# A nanobody against a Roseobacteraceae DUF6455 protein

A tryptophan, the only one in the target sequence, marks a site on a DUF6455 domain-containing protein from Roseobacteraceae. It sits on a glutamate-rich helix, followed by a loop that ends in a run of prolines.

The target sequence is: MQRMLGDPARHFFMTRGVARVMGLNLGAAMACGTLDPHHYEEMVTRCRGCALVEACEEWLSARVEVSAAPPPGCCNAATLSRLKAGR

The binder, a nanobody of 118 residues, starts as: EVQLVESGGGVVQPGGSLRLSCAASGFTFSKVFMYWYRQAAGIERELIATITPSGRTDYVDSVKGRFTISRDNSENTMYLQMNSLRAEDTGLYYCAREKSGTSYEYYWGQGTLVTVSS

Predicted starting complex, target first:
């Protein structure tokens, strides 16, 4: 089975949405140098390859407080956890 | 007390089918995200399927088209229908629920063993 990459705009929103639910501002992280813009582009591309899109979007809509972690199975979990820890 | 109990595992030949069940108690089943994970010997548990409170489903590529997750909220039970089983599907299958929407932690069942061998 071959899986095409997801829509760029949808996954741009999802990537930033997961970060926001975790209390992270990816724009600010890039501006202060804790996130390289090239690595940000890689995050969006990884998200576009994700098989768990429907669950992620519903998970985002269901958050009512800051989350300590990304949704289960998130392709960007390692990067998001690093940024959450202040690296 | 939150409890998750898996059942339905067994030994099958390649190409066979099994249906797993996850009986849930101690929480409002209809309002939670539910997950199936599996663990082969020597490998970390891997997420394979998810079902949302609204009934949306997602699958990792290795099982998509072969496995179907479903839920019956009136019976507080989640299911995994596994068709076209392959040797690489052998492992211990767990159902799981997040402990909270802000937590990294999960409630896990005890697991049910699926063995696919010729």
């Amino acid at each position: 089975m071959q899986r095409m990459l997801g829509d760029p705009a949808r996954h741009f929103f999802m990537t930033r949405g997961v970060a926001r639910v975790m209390g992270l501002n990816l724009g600010a992280a890039m501006a202060c140098g804790t996130l390289d813009p090239h690595h940000y582009e890689e995050m969006v591309t990884r998200c576009r390859g994700c098989a768990l899109v429907e669950a992620c979007e519903e998970w985002l809509s269901a958050r009512v407080e800051v989350s300590a972690a990304p949704p289960p199975g998130c392709c960007n979990a390692a990067t998001l956890s690093r940024l959450k820890a202040g690296r | 007390e939150v409890q998750l109990v898996e059942s339905g595992g067994g030994v099958v030949q390649p190409g066979g089918s099994l249906r797993l069940s996850c009986a849930a108690s101690g929480f409002t089943f209809s309002k939670v995200f539910m997950y199936w994970y599996r663990q082969a010997a020597g490998i970390e548990r891997e997420l394979i399927a998810t079902i949302t409170p609204s009934g949306r489903t997602d699958y990792v590529d290795s099982v998509k088209g072969r496995f179907t997750i479903s839920r019956d909220n009136s019976e507080n039970t989640m299911y995994l229908q596994m068709n076209s089983l392959r040797a690489e599907d052998t492992g211990l299958y767990y159902c799981a629920r997040e402990k909270s929407g802000t937590s990294y932690e999960y409630y896990w069942g005890q697991g049910t063993l699926v063995t696919v061998s010729s």

All structures here are computed rather than measured, as is every verdict on whether a mutation strengthens binding, weakens it or leaves it alone. Residues are numbered sequentially along each chain, without an antibody numbering scheme.

In the starting model, all three of the binder's recognition loops meet the target. CDR1 lies against the target's Glu58, Trp59 and Pro72. CDR2 follows the helix past Glu54, Ala55 and Glu58, while CDR3 reaches the target loop at Ala68, Ala69 and Pro72. This design is the current lead until a candidate outranks it.

## CDR1 and CDR2 along the helix

The first candidate changes binder Phe33 to Val in CDR1 and ranks far worse. The phenyl ring rests against the target's Glu58 and Trp59, whereas the valine variant has no reliably predicted position on the target. A short, branched side chain probably cannot cover the surface that the ring spans.

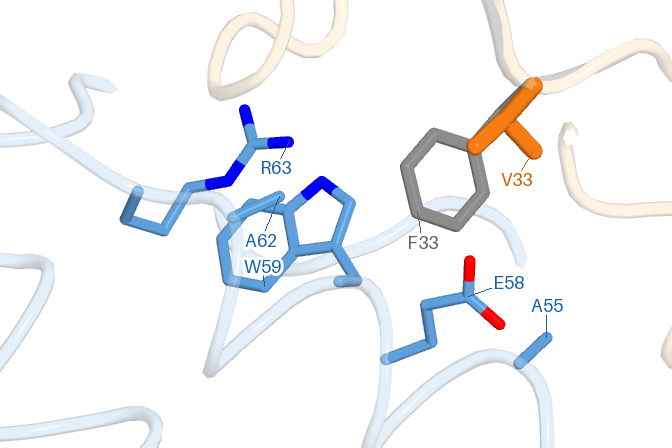
Binder Phe33 to Val is shown near target Glu58 and Trp59, with the old side chain gray, the new one orange and target residues blue. Dashes in these pictures mark polar contacts in a single prediction; the description keeps to bonds found in a majority of the models.

Mutating binder Thr52 to Lys in CDR2 also ranks far worse. Threonine fits against target Ala55 and Glu58 and hydrogen-bonds to the latter; with lysine, the docking is uncertain. Although a positive charge might seem suited to an acidic helix, this position appears to need a compact hydrogen-bond donor.

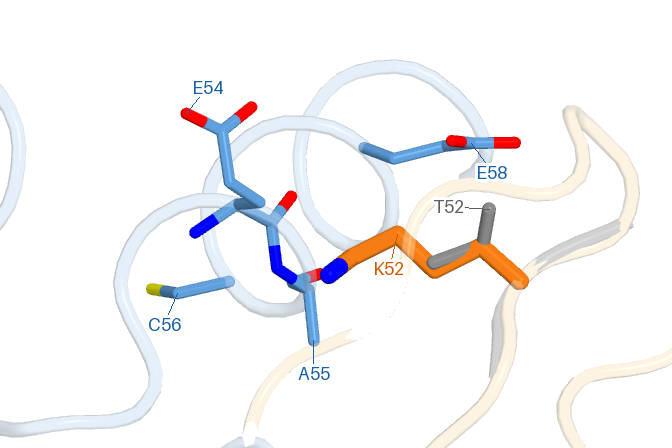
Binder Thr52 to Lys is shown with target Glu54, Ala55 and Glu58.

With binder Asp58 to Ala, further along CDR2, the design ranks worse. Aspartate touches target Leu52 and Glu54 and accepts hydrogen bonds from the backbone of Glu54 and Ala55. A methyl group cannot make such bonds, which may be why no dependable arrangement of the complex emerges.

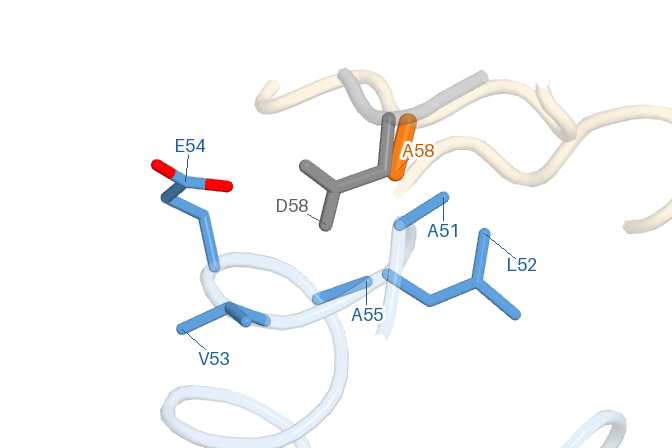
Binder Asp58 to Ala appears beside the target stretch from Ala51 to Ala55.

## CDR3 against the target loop

A candidate pairing Gly101 to Leu with Thr102 to Tyr in the binder's CDR3 ranks far worse. In the current lead, the glycine grazes target Arg63 and Ser67, and the threonine shares a main-chain hydrogen bond with target Ala68. The variant cannot be placed with confidence. Added bulk may disturb the loop, but neither mutation can be blamed alone.

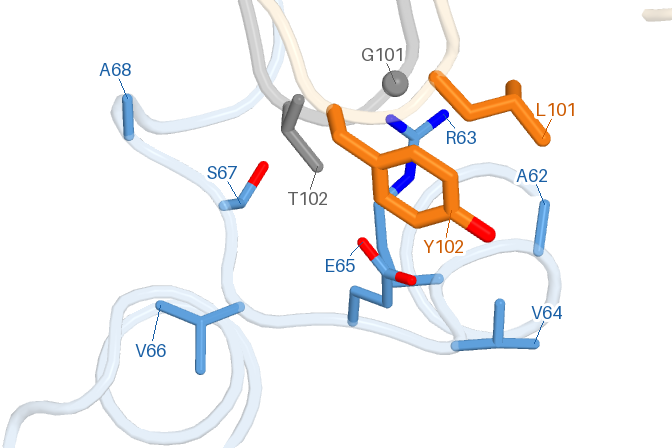
Binder Gly101 to Leu and Thr102 to Tyr are shown with target Ala62 through Ala68.

Changing binder Glu98 to Tyr, near the start of CDR3, gives a far worse ranking. Glutamate lies against target Pro72, and the tyrosine model is too uncertain to supply new contacts. Aromatic rings often stack well on proline, but this position may lack the room or need the charge.

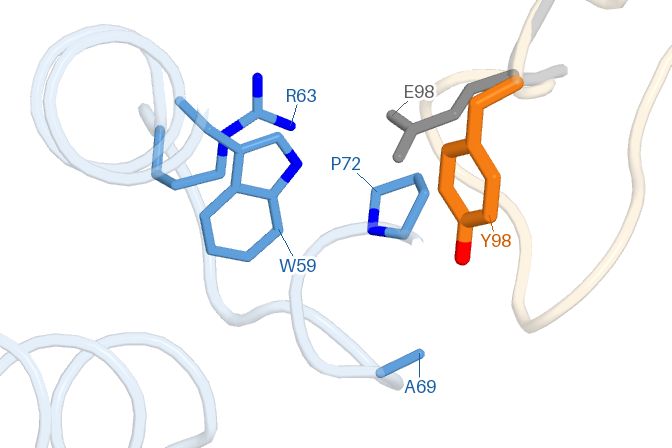
Binder Glu98 to Tyr is drawn among target Trp59, Arg63, Ala69 and Pro72.

## Around the first turn of the helix

Together, binder Pro53 to Val and Tyr59 to Gln in CDR2 rank about the same as the current lead. Valine makes a backbone hydrogen bond to target Glu58, which proline only brushes, and binder Phe33 gains contact with target Ala55. Glutamine, like tyrosine, merely skims target Ala51 and Leu52. The added contacts bring no evident benefit, and neither mutation is kept.

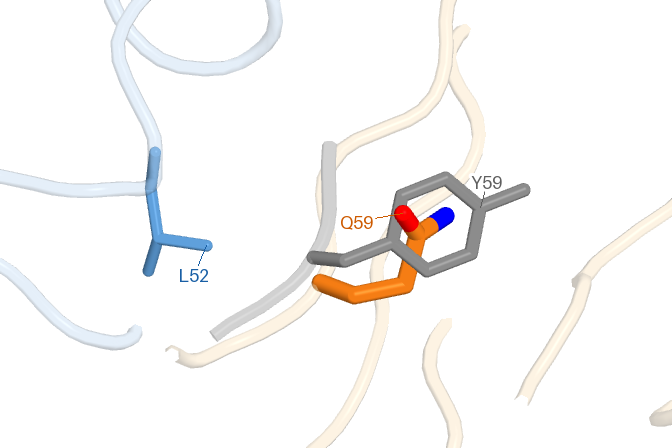
Binder Tyr59 to Gln is shown beside target Leu52.

The next candidate combines binder Asp58 to Glu in CDR2 with Tyr106 to Leu in CDR3, and it ranks better. The longer acid keeps its contacts with target Leu52 and Glu54, and its hydrogen bonds now reach the backbone of Val53 as well as Glu54 and Ala55. The first turn of a helix exposes backbone NH groups that suit a carboxylate, plausibly offsetting the nearby like charge of target Glu54.

Leucine has only a glancing contact with target Pro72, where tyrosine sits snugly. Elsewhere, binder Glu98 trades its contact with Pro72 for a salt bridge to target Arg63. Binder Leu47 and Tyr104 gain target Leu52 and Ala68, respectively, while binder Thr50 loosens from target Ala55. The credit cannot be divided, and both mutations enter the current lead.

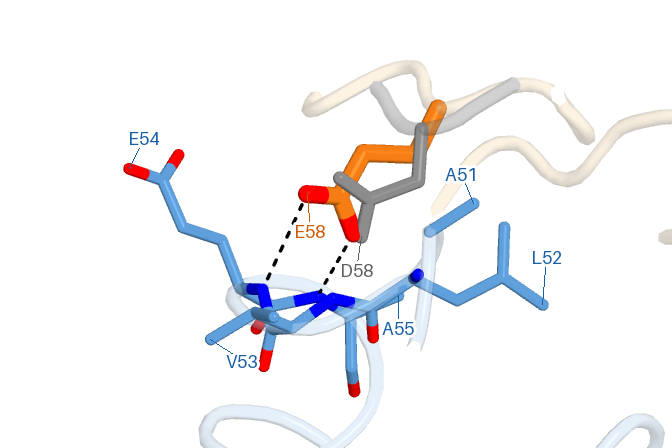
Binder Asp58 to Glu is shown with target Leu52, Val53, Glu54 and Ala55.

Returning binder Glu58 to Asp while changing Thr102 to Tyr ranks worse. Aspartate loses the hydrogen bond to target Val53, though it adds contact with Ala51, and binder Thr50 regains target Ala55. Threonine 102 leans on target Glu65 in the current lead; tyrosine keeps that contact and adds a hydrogen bond. The result fits a preference for the longer acid without isolating it, and both mutations are dropped.

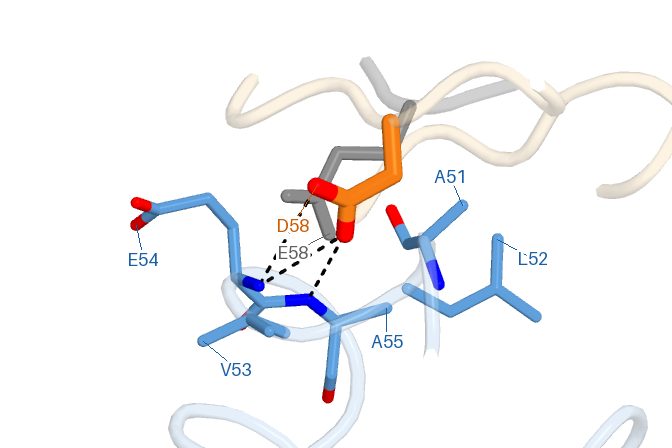
Binder Glu58 to Asp appears alongside target Ala51 through Ala55.

## The surfaces facing target Glu65, Ala55 and Trp59

With Lys99 to Pro and Thr102 to His in the binder's CDR3, the candidate ranks better. Histidine hydrogen-bonds to target Glu65, which threonine simply touches, and framework Leu47 of the binder picks up target Pro72. Neither lysine nor proline holds a consistent target contact at this stage, though proline may stiffen the loop. Either mutation could be responsible, and both are carried forward.

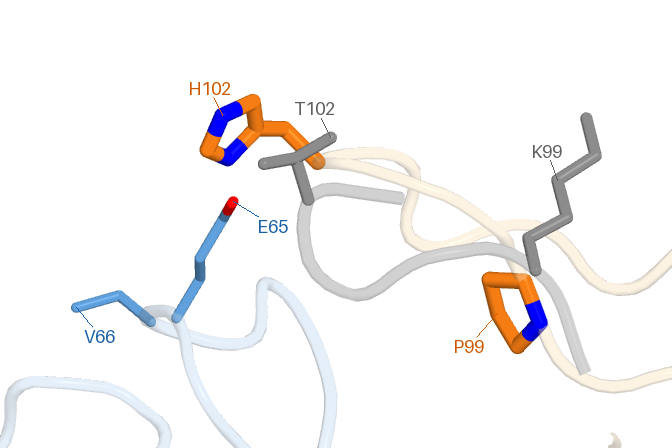
Binder Lys99 to Pro and Thr102 to His are shown with target Glu65 and Val66.

Binder Thr50 to Glu in CDR2, joined by Leu106 to Ile in CDR3, ranks far worse. The old contacts are light, with threonine near target Leu52 and Ala55 and leucine near Pro72, and the variant yields no trustworthy complex. Burying a charge beside nonpolar residues could be costly, although isoleucine's different branching may also matter.

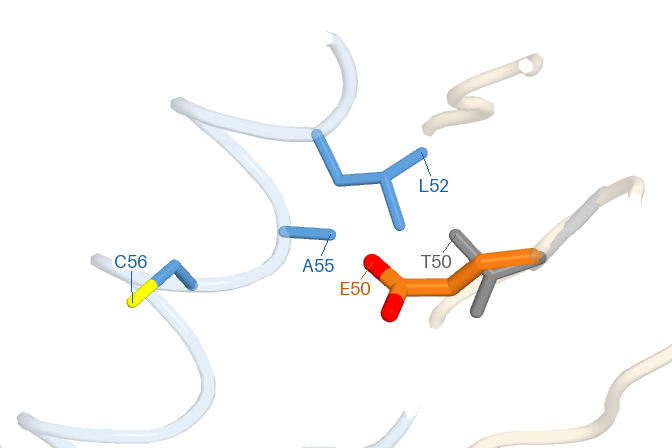
Binder Thr50 to Glu is drawn with target Leu52, Ala55 and Cys56.

In CDR1, binder Phe33 to Ile plus Tyr35 to Phe likewise ranks far worse. Phe33 covers target Glu58 and Trp59, and Tyr35 meets target Pro72; where their replacements lie is unresolved. Losing the ring at position 33 is a plausible cause, given the valine result, but the missing tyrosine hydroxyl may contribute.

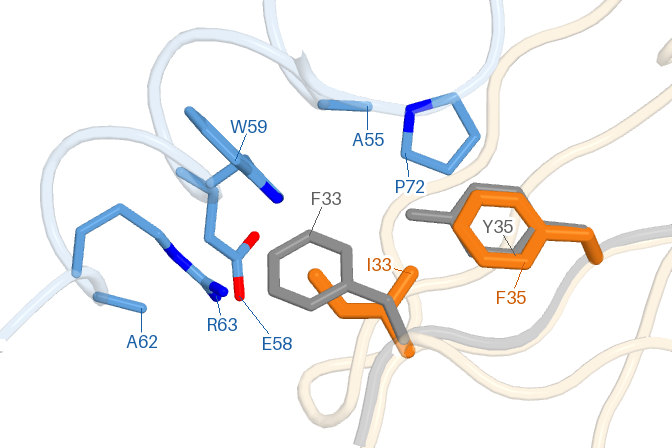
Binder Phe33 to Ile and Tyr35 to Phe appear with target Glu58, Trp59 and Pro72.

## CDR3 from target Glu65 to Pro72

On its own, binder Gly101 to Pro ranks better. Glycine has no lasting contact with the target in the current lead, whereas proline nestles against target Glu65 and its main chain hydrogen-bonds to that of Ala68. Proline has no backbone NH, so its carbonyl must be the acceptor. The ring probably holds CDR3 in a shape that presents this group well, and the mutation is kept.

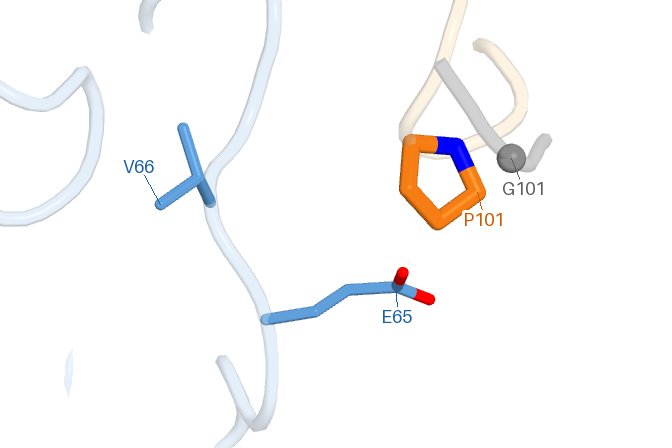
Binder Gly101 to Pro is shown near target Glu65 and Val66.

Changing binder Tyr104 to Phe leaves the ranking essentially unchanged. Tyrosine lies on target Ala69, and phenylalanine on both Ala68 and Ala69. The hydroxyl seems dispensable against these small nonpolar residues, but removing it offers no clear gain, so the current lead retains tyrosine.

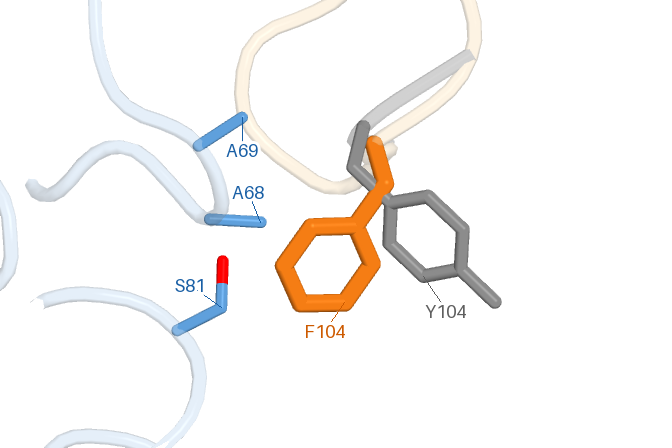
Binder Tyr104 to Phe is drawn with target Ala68, Ala69 and Ser81.

The candidate carrying binder Leu106 to Phe ranks far worse. Leucine by now sits firmly against target Pro72, and phenylalanine does too. However, binder Leu47 loses Pro72, and binder Pro101 loses its backbone bond to target Ala68. Target Arg3 forms a salt bridge with binder Asp61 but also comes near the like charge of binder Lys64. The larger ring appears to shift the binder, preserving its own contact at the expense of others.

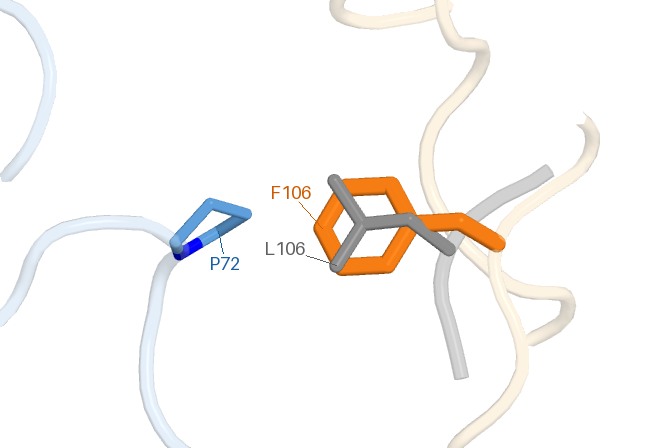
Binder Leu106 to Phe is shown beside target Pro72.

## Charged groups of the helix and loop

Combining binder Thr52 to Asp in CDR2 with His102 to Arg in CDR3 ranks far worse. Threonine still touches target Ala55 and hydrogen-bonds to target Glu58, while histidine now only skirts Glu65 and Ala68. The variant's placement is unreliable. Aspartate would replace a donor with a negative charge next to a glutamate, a likely penalty, though arginine's share is unknown.

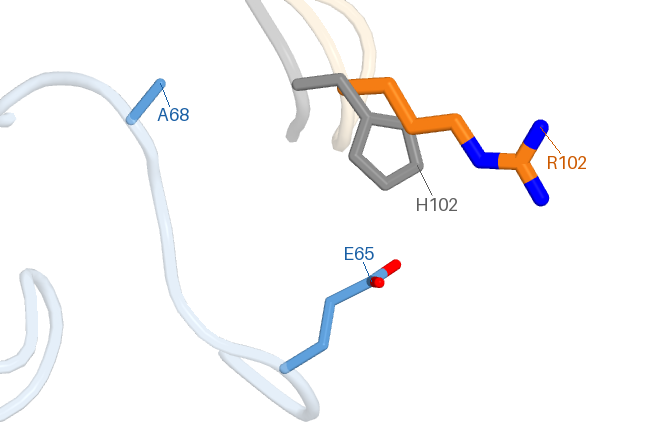
Binder His102 to Arg appears with target Glu65 and Ala68.

Binder Glu98 to Phe in CDR3 produces a far worse ranking. It removes the salt bridge to target Arg63, and no convincing docked structure results. Tyrosine fares similarly in a design that lacks this bridge, so aromatic bulk may be a problem in addition to the lost charge.

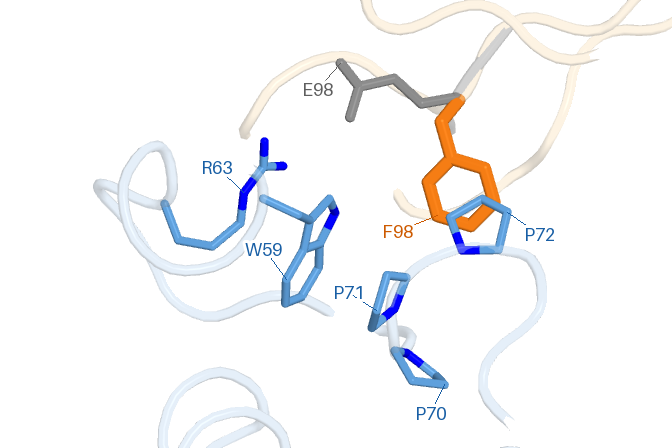
Binder Glu98 to Phe is shown with target Trp59, Arg63 and Pro70 through Pro72.

## The interface as a whole

The best design carries Asp58 to Glu, Lys99 to Pro, Gly101 to Pro, Thr102 to His and Tyr106 to Leu. It ranks far better than the starting nanobody, and its interface is predicted with confidence.

Its sequence is: EVQLVESGGGVVQPGGSLRLSCAASGFTFSKVFMYWYRQAAGIERELIATITPSGRTEYVDSVKGRFTISRDNSENTMYLQMNSLRAEDTGLYYCAREPSPHSYELYWGQGTLVTVSS

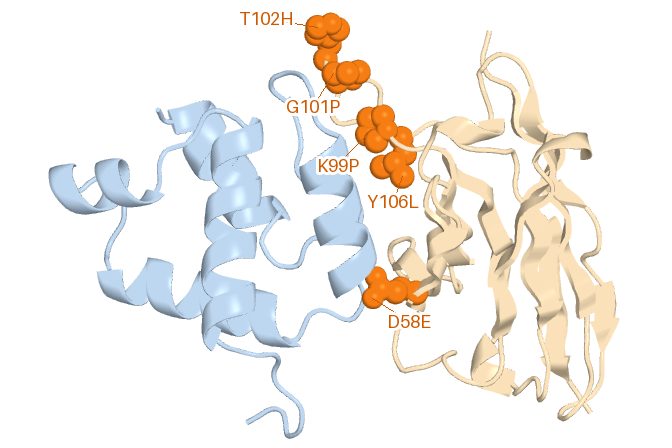
The final complex shows the target in pale blue and the binder in pale orange, with side chains that differ from the start as orange spheres.

Along the helix, the predictions favor an aromatic ring at binder position 33 against target Trp59, and a small hydroxyl-bearing side chain at 52 beside target Glu58. At binder position 58 they favor a carboxylate facing the helix's first turn, with glutamate in the best-ranked designs. Binder Ser54 and Arg56 add modelled hydrogen bonds and salt bridges to the helix's glutamates, though neither is varied.

Along the target loop, they favor an acid at binder position 98 near target Arg63, proline at 101 against Glu65 and Ala68, and either tyrosine or phenylalanine at 104 over Ala69. Binder Tyr35, Leu47, Pro99 and Leu106 gather around target Pro72. Pro99 and His102 are supported only as a pair.

The binder changes to avoid, on these predictions, are a smaller aliphatic residue at 33, a charge at 52, loss of the acid at 58, an aromatic ring at 98 and phenylalanine at 106. Glutamate at 50 and tyrosine at 102 are suspect, but appear only alongside other mutations. A new contact does not ensure stronger predicted binding, so each mutation is best weighed by its effect on the whole interface.